# Mutating a minibinder against a Pseudomonas DUF2511 protein

An isoleucine sits on a loop of the target, a DUF2511 domain-containing protein from Pseudomonas, and several side chains of a 91-residue minibinder gather around it. Nearby lie a methionine, acidic residues and the polar faces of helices. Nothing here is measured: all structures and effects on binding are computed.

Target sequence: MKRMTLSIVVLAMLASGVCGAERKSLKVSSKDYGDDWPFTVASVDLLCFGPSPKALARTSDGTVYALSGSARSHAKDHGWSDGEDITKPNPTMPSIKMDYSDIVQRAQALCGDA

Starting binder sequence: QESVEERMLRILRRIQRRLADLGYRIASIQIYPNALFAVLVPDPDDPDNRLIVNLQIRGDGTIRASIWKKDGSGKYARVDDGNPDLDLSNI

A model of the two together, with the target as the first chain:
Amino acid sequence: MKRMTLSIVVLAMLASGVCGAERKSLKVSSKDYGDDWPFTVASVDLLCFGPSPKALARTSDGTVYALSGSARSHAKDHGWSDGEDITKPNPTMPSIKMDYSDIVQRAQALCGDA
Amino acid sequence: QESVEERMLRILRRIQRRLADLGYRIASIQIYPNALFAVLVPDPDDPDNRLIVNLQIRGDGTIRASIWKKDGSGKYARVDDGNPDLDLSNI
């Protein structure tokens, strides 16, 4: 009489890592904006910090720039650089920079994914 | 049919009403085909806290607004959060 051999049960591996939500980022570039592109670099990664959303841009060297008033007011605490340092002068009123309000809104939307 | 200039002025009026609650009044407006710049001044006793409101036509035909204020170095920096007709908490 032949008994079937029980195979050793393989330990169930945790199939889900704790996949913290991947940090959301959005690459934007001058190709998407043409003449409306406001930055002195060709592309940035948009980021968002906090539940009170703070718009950020990261350049290819890894430097993170504050893009919004709320981000700028917290920049010292987070080590963020000033986004005005990478923004082109306004061609009509050079004392201010080019408008990037739509880019701020796109960055802030990354926080709303909660 | 509302012109680009009329649209910019309508948006400026919405922003101005909210800035008036913070003590700012329009001192001047400069209008260009694709942009508007308004200088707003606070109470006469605080002349260094003036603001520049910029309205800009984008390539898609939408109008975007931004608000600029001098920082501690004397340079203008953006102080709004991308929707100044809705949220001025950082002014």
């Amino acid at each position: 009489m032949k008994r079937m051999t029980l195979s050793i049960v393989v330990l169930a591996m945790l199939a889900s890592g704790v996949c913290g939500a991947e940090r959301k980022s959005l690459k934007v570039s001058s190709k998407d904006y043409g003449d409306d592109w406001p930055f002195t670099v060709a592309s940035v990664d948009l980021l968002c910090f906090g539940p009170s959303p703070k718009a950020l841009a990261r350049t290819s060297d890894g430097t993170v720039y504050a893009l919004s008033g709320s981000a700028r007011s917290h920049a010292k605490d987070h080590g963020w650089s000033d986004g005005e340092d990478i923004t082109k002068p306004n061609p009509t009123m050079p004392s201010i920079k080019m408008d990037y309000s739509d880019i701020v809104q796109r960055a802030q939307a990354l926080c709303g994914d909660a | 049919q509302e012109s680009v200039e009329e649209r910019m002025l309508r948006i400026l009026r919405r922003i101005q009403r909210r800035l008036a609650d913070l003590g700012y009044r329009i001192a001047s407006i400069q209008i260009y085909p694709n942009a508007l710049f308004a200088v707003l001044v606070p109470d006469p006793d605080d002349p260094d806290n003036r603001l520049i409101v910029n309205l800009q036509i984008r390539g898609d035909g939408t109008i975007r607004a931004s608000i600029w204020k001098k920082d501690g170095s004397g340079k203008y920096a953006r102080v709004d959060d991308g929707n100044p007709d809705l949220d001025l908490s950082n002014i």

Each candidate is built on the running best, initially the starting binder, and compared with it. Mutations carry forward only when their candidate becomes the running best.

## The binder's strands and the loop beyond them

The first candidate is S66D+G82H. Binder S66, on strand 4, grazes target D99 and S101, while loop residue G82 hydrogen-bonds through its backbone to target Q105. The pair greatly weakens predicted binding, and no reliable complex emerges. Aspartate may repel target D99, or histidine may crowd the helix bearing Q105.

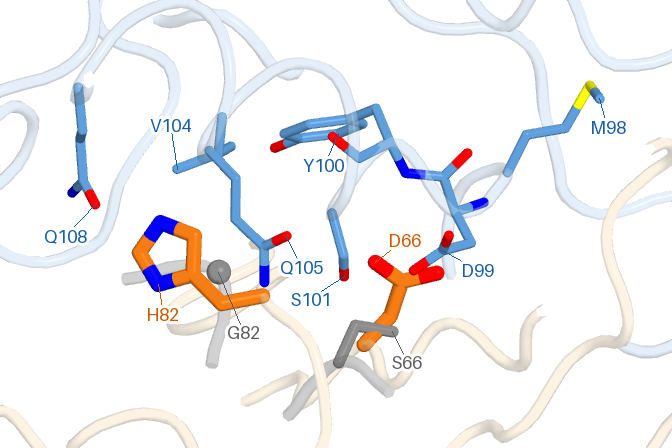
S66D+G82H overlaid on the earlier pose near target D99, S101 and Q105, with old side chains gray, new ones orange and target residues blue. Dashes in these pictures mark polar contacts in a single prediction; the text goes by what most predictions agree on, which may be fewer bonds.

Next is R58K+Y76R. Binder R58, on strand 3, forms salt bridges with target D36, D99 and D102, and Y76, on strand 5, rests against target I96. Put simply, the binder is predicted to stick far less tightly, with no dependable placement. Lysine preserves the charge, so suspicion falls on arginine replacing a ring beside a hydrophobic residue, though neither mutation is isolated.

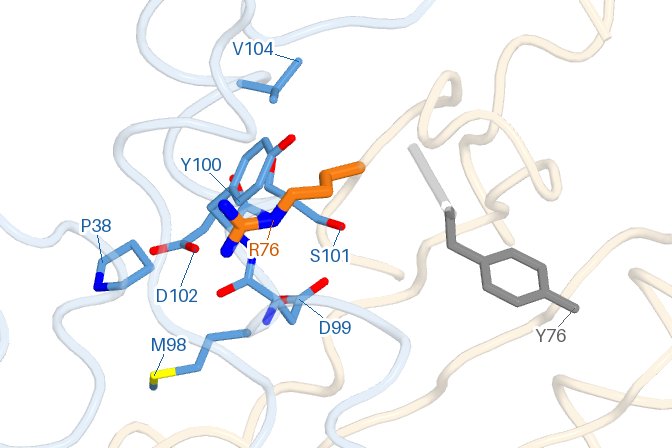
Y76R overlaid on the earlier pose, with target M98, D99 and Y100.

I52R+S66Y alters binder I52, which lies on strand 3 against target M93 and I96, and the lightly engaged S66. With these mutations, affinity will probably fall sharply. The model cannot settle on a complex, perhaps because a charge enters a greasy patch or tyrosine overfills the serine's space.

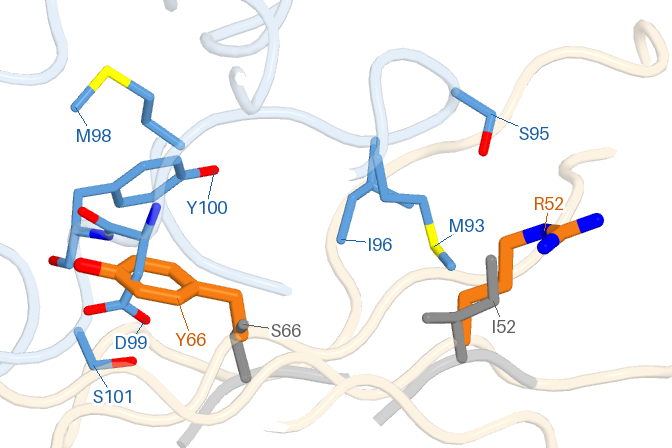
I52R+S66Y overlaid on the earlier pose, with target M93, I96 and D99.

In W68V+R78N, two large side chains shrink. Binder W68, on strand 4, covers target E84, I96 and K97. Binder R78, on strand 5, pairs with target D99, touches Y100 and S101, and makes backbone hydrogen bonds with R72 and E84. Predicted affinity, with the running best as reference, decreases steeply. The docking is uncertain, and the shorter residues probably cannot span the same surface.

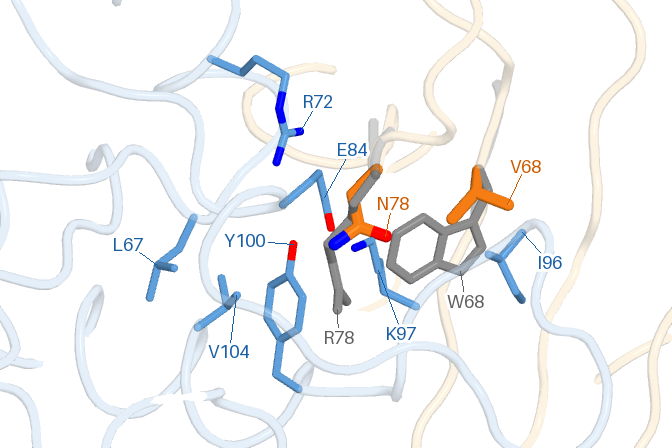
W68V+R78N overlaid on the earlier pose, with target E84, I96 and Y100.

The binder then receives A77E+R78E, where A77 only brushes target R72 and E84, and R78 holds the salt bridge to target D99. The modelled outcome is a large decline, without a trustworthy pose. Adjacent glutamates plausibly suit this acidic neighborhood poorly.

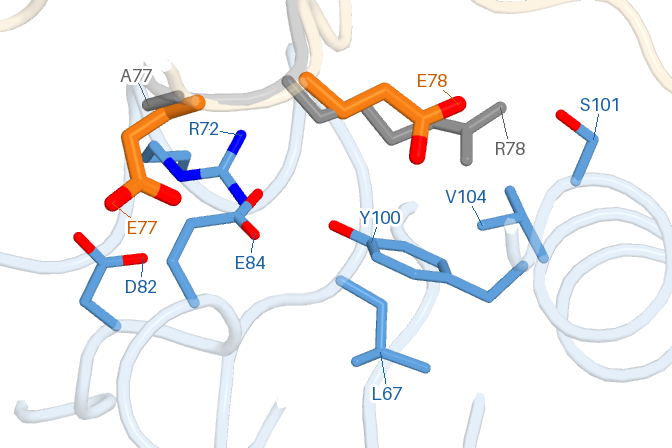
A77E+R78E overlaid on the earlier pose, with target R72, D82 and E84.

A65P+D81P changes binder A65, whose strand 4 backbone bonds to target S101, and loop residue D81, which hydrogen-bonds with target S68, G69 and S70. The prolines severely weaken predicted binding and leave the arrangement unresolved. Proline has no backbone NH and restricts the chain, which could disrupt either contact.

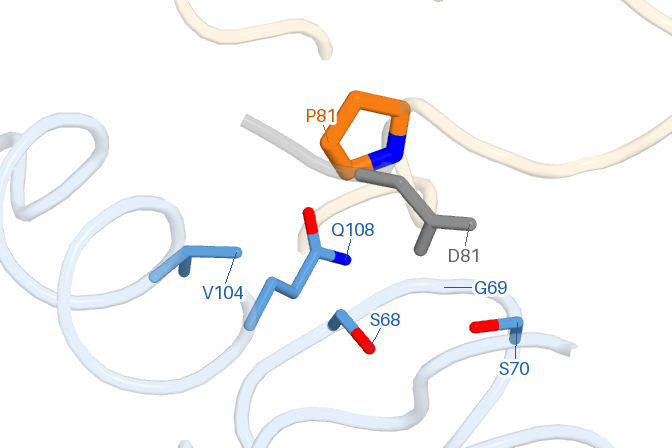
D81P overlaid on the earlier pose, with target S68, G69 and S70.

R58N+A65N+N90S touches the binder's salt-bridging R58, its A65 beside target S101, and its own N90, which leans on target G69 and S70. This binder is expected to stick much less tightly, and it finds no convincing position. Losing the positive charge facing the target's aspartates is a likely contributor.

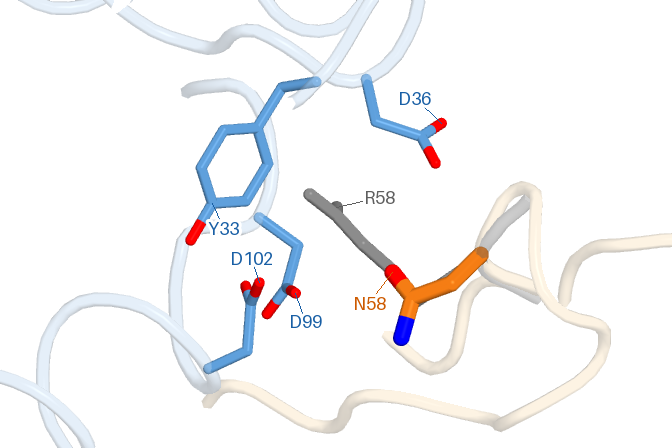
R58N overlaid on the earlier pose, with target D36, D99 and D102.

## Around the target's isoleucine loop

F37Y adds a hydroxyl to the strand 2 ring that nestles among target N90, T92, M93 and I96. In that event, affinity will probably drop a long way. No credible complex remains to inspect, but the site may lack room or a bonding partner for the hydroxyl.

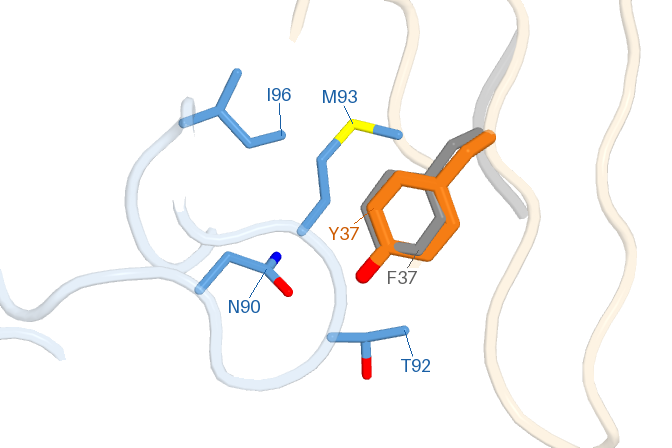
F37Y overlaid on the earlier pose, with target N90, T92, M93 and I96.

F37L+G59V+R78I replaces that same ring, the binder loop glycine whose backbone bonds to target D36, and the arginine paired with target D99. Computed affinity falls far below that of the running best, with the binding mode undetermined. Reduced ring contact, a strained turn and a lost charge are all possible causes.

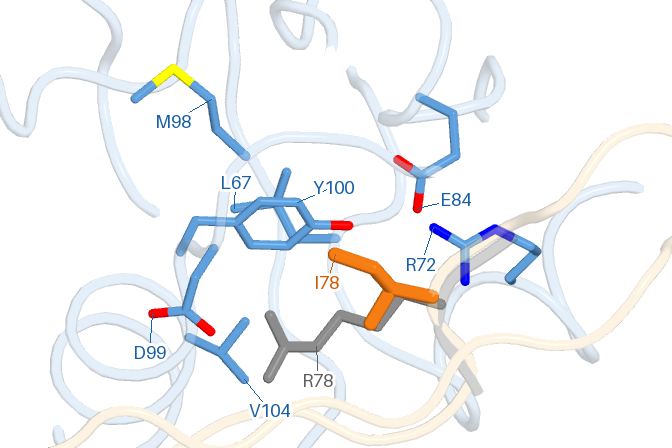
R78I overlaid on the earlier pose, with target E84, D99 and Y100.

## Strands 4 and 5 and the adjoining loop

The next change is Y76F+D81Q, at the binder's tyrosine against target I96 and its aspartate bonded to target S68, G69 and S70. The predicted result is a decline. F76 touches target S95 and I96, but Q81 merely skims G69 and S101. Binder R78 also loses contact with target R72, Y100 and S101. The vanished hydrogen bonds suggest that a short carboxylate fits this helix end better than a longer amide, although Y76F may contribute.

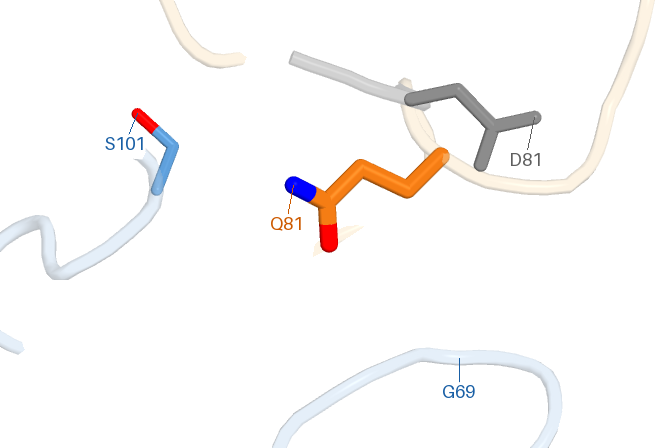
D81Q, with the old binder overlaid on the new pose near target G69 and S101.

R78L changes only the binder arginine that reaches target D99, Y100 and S101. It weakens predicted binding drastically, leaving no well-defined complex. Together with the asparagine, glutamate and isoleucine variants, this suggests a need for length, positive charge and hydrogen-bond donors here.

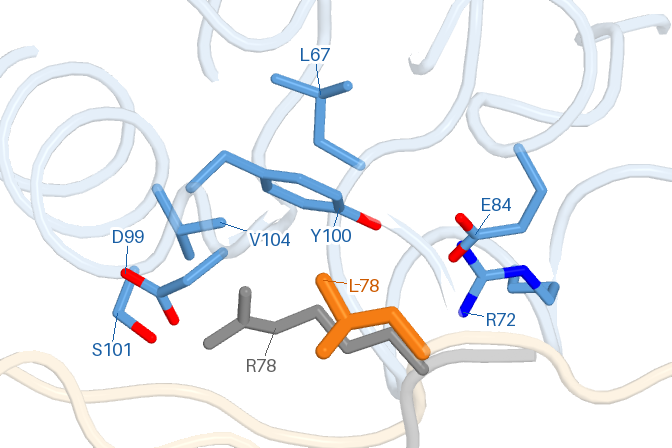
R78L overlaid on the earlier pose, with target E84, D99 and Y100.

W68Y swaps the binder's indole over target E84, I96 and K97 for a phenol. The model has this binder sticking less tightly. Y68 keeps target I96 and bonds to the K97 backbone but leaves E84, while binder R78 loses its links to target E84 and D99. The hydroxyl may steer the ring and its neighbors into a poorer fit.

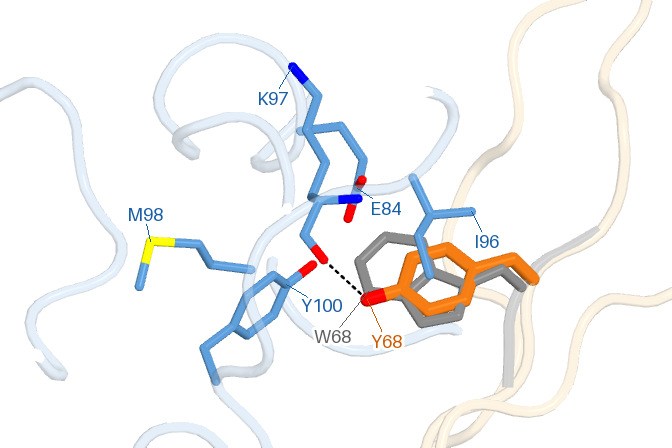
W68Y with target E84, I96 and K97.

## Strands 1 to 3

V39F enlarges a strand 2 residue of the binder that has no lasting contact with the target. With it, affinity will probably increase. F39 reaches target M93, apparently adding hydrophobic contact where valine falls short, and a methionine's flexible, sulfur-bearing chain generally sits well against a ring. This candidate becomes the running best.

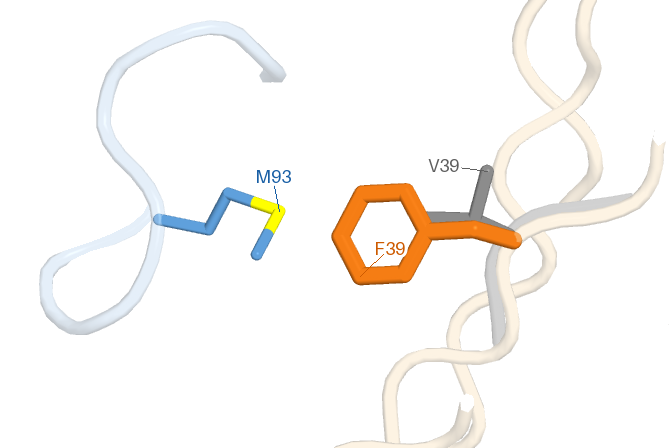
V39F with target M93.

N54Y replaces the strand 3 asparagine beside target I96. Measured against the running best in the model, predicted affinity decreases. Y54 bonds to target N90 and touches I96 and D99, but binder F37 loses target N90, I52 loses I96, and R58 loses its bond to the D99 backbone. The bulky ring seems to make its contacts by displacing its neighbors.

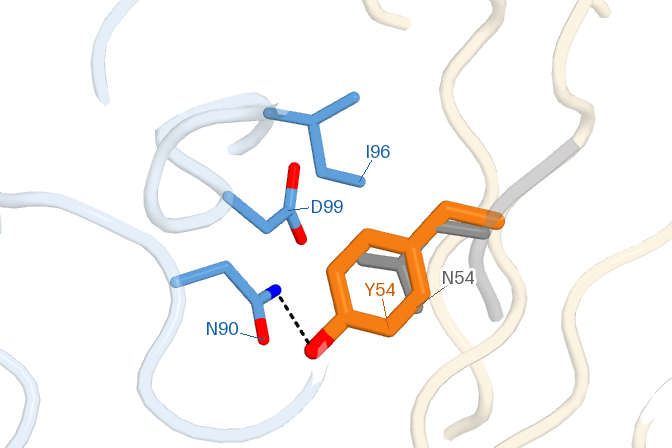
N54Y with target N90, I96 and D99.

F37W+F39D+G82L alters the binder's phenylalanines beside target M93 and its glycine bonded to target Q105. The computed outcome is a major decline, and the complex cannot be placed with confidence. Tryptophan may be too large, aspartate is a poor partner for methionine, and leucine may hinder the loop. Their shares cannot be separated.

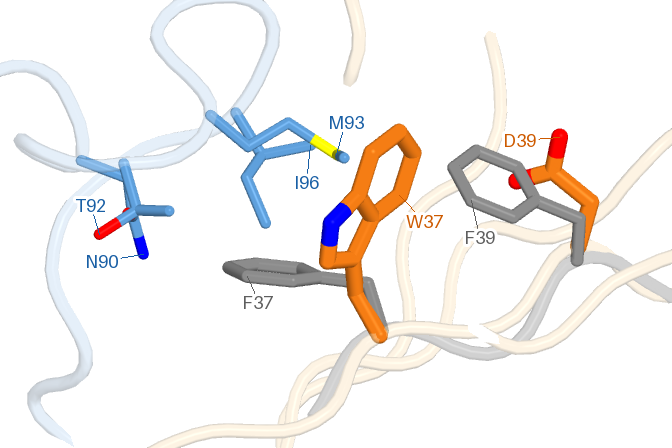
F37W+F39D overlaid on the earlier pose, with target T92, M93 and I96.

Y32Q removes the strand 1 ring that lies against target T92. This weakens predicted binding. Q32 makes no persistent contact, suggesting that a flexible amide cannot replace a broad ring against the threonine.

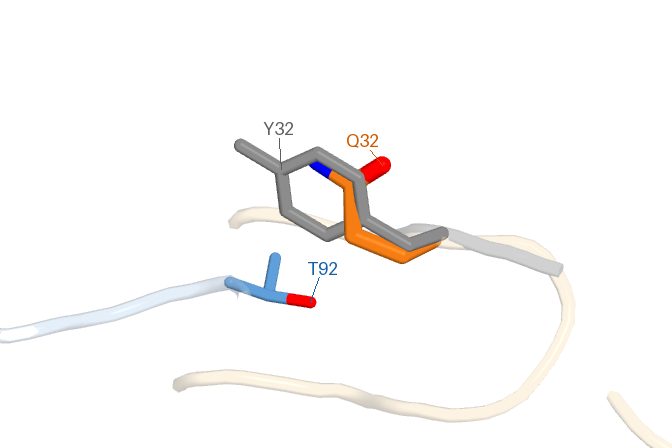
Y32Q with target T92.

S28A+R58K combines a strand 1 serine that stays clear of the target with the binder arginine facing target D36, D99 and D102. The binder is now predicted to stick more tightly. A28 remains out of contact, and K58 keeps the salt bridges to target D99 and D102 while only touching D36. Binder R64 gains target D102 and Q105, and binder D81 gains a backbone bond to target Q108.

Lysine evidently can serve here, which points toward Y76R in the earlier pairing, though the background differs. The gain may reflect a small shift across the interface, but neither mutation can be credited alone. Both join V39F in the running best.

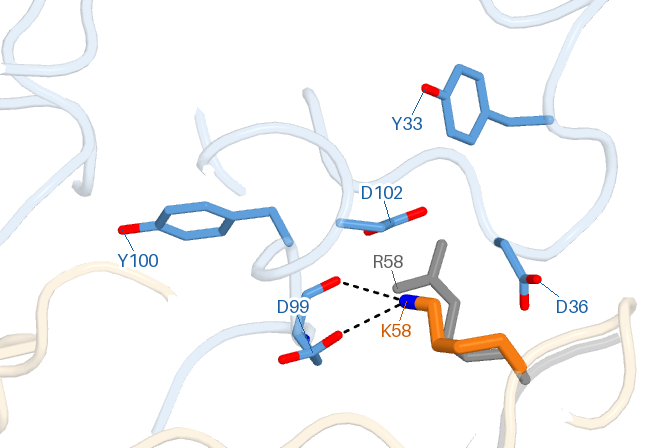
R58K with target D36, D99 and D102.

## Both flanks of the isoleucine

Q30M+G59Y+Y76Q changes binder Q30, which just reaches target M93 from strand 1, G59, bonded to target D36, and Y76, now against target S95 and I96. Affinity will probably decrease substantially. Yet M30 and binder I52 settle against target M93, Y59 keeps the backbone bond and leans on target D36, and Q76 retains the tyrosine's partners. Elsewhere, binder Q56, A65 and R78 lose target D99, S101 and Y100, respectively. These contacts do not explain so large a drop, though losing a ring or the glycine's flexibility may matter.

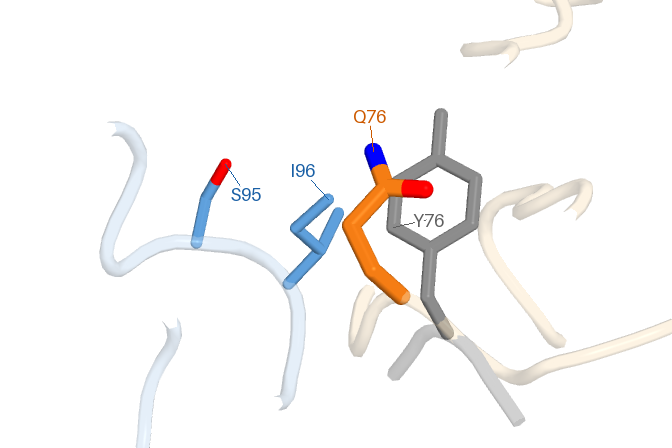
Y76Q with target S95 and I96.

W68F+Y76W+N83D changes the binder's tryptophan over target E84, I96 and K97, its tyrosine on target S95 and I96, and a loop asparagine at the fringe of target Q105. Relative to the running best, predicted affinity increases. F68 keeps target I96 and K97, W76 keeps S95 and I96, and D83 stays peripheral. Binder N54 gains a hydrogen bond to target N90, and binder S66 gains one to target D99. Binder R78 trades its salt bridge with target D99 for one with E84, while binder Q56 and A65 lose their contacts with target D99 and S101.

Exchanging ring sizes may improve the fit around target I96, without the hydroxyl that Y68 brings, but no mutation is isolated. All three carry forward.

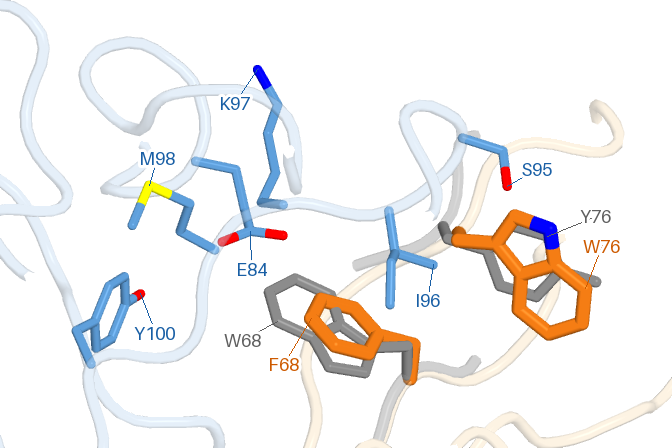
W68F+Y76W with target E84, S95, I96 and K97.

## What this target wants from a binder

The best design overall carries S28A+V39F+R58K+W68F+Y76W+N83D. It is predicted to bind far better than the start, with a confidently modelled interface.

Final binder sequence: QESVEERMLRILRRIQRRLADLGYRIAAIQIYPNALFAFLVPDPDDPDNRLIVNLQIKGDGTIRASIFKKDGSGKWARVDDGDPDLDLSNI

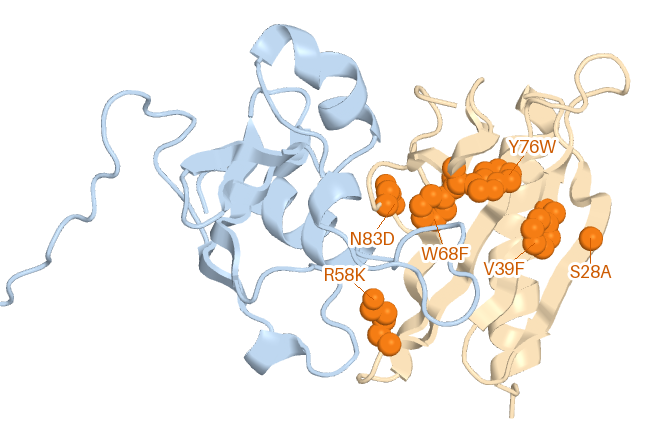
The whole final complex, with the target pale blue, the binder pale orange and side chains that differ from the start as orange spheres.

The predictions favor a largely aromatic cradle for target T92, M93 and I96. In the binder, that means tyrosine at 32, phenylalanine at 37 and 39, hydrophobic I52, and compact N54. Rings also suit 68 and 76, with phenylalanine and tryptophan the preferred pairing among those tried.

They also favor long, positive side chains facing the target's acidic residues: lysine or arginine at binder 58 for target D99 and D102, and arginine at binder 78 near target E84 and D99. Binder D81 supplies hydrogen bonds at target G69 and S70. Small S66 and the backbone-bonding G59 and G82 appear worth keeping, although their replacements occur only in combinations.

The clearest things to avoid, by these predictions, are tyrosine at binder 37, 54 or 68, glutamine at 32, and leucine at 78. Combined mutations also argue against charges within the hydrophobic cradle, acids facing the target's acids, and prolines at hydrogen-bonding positions.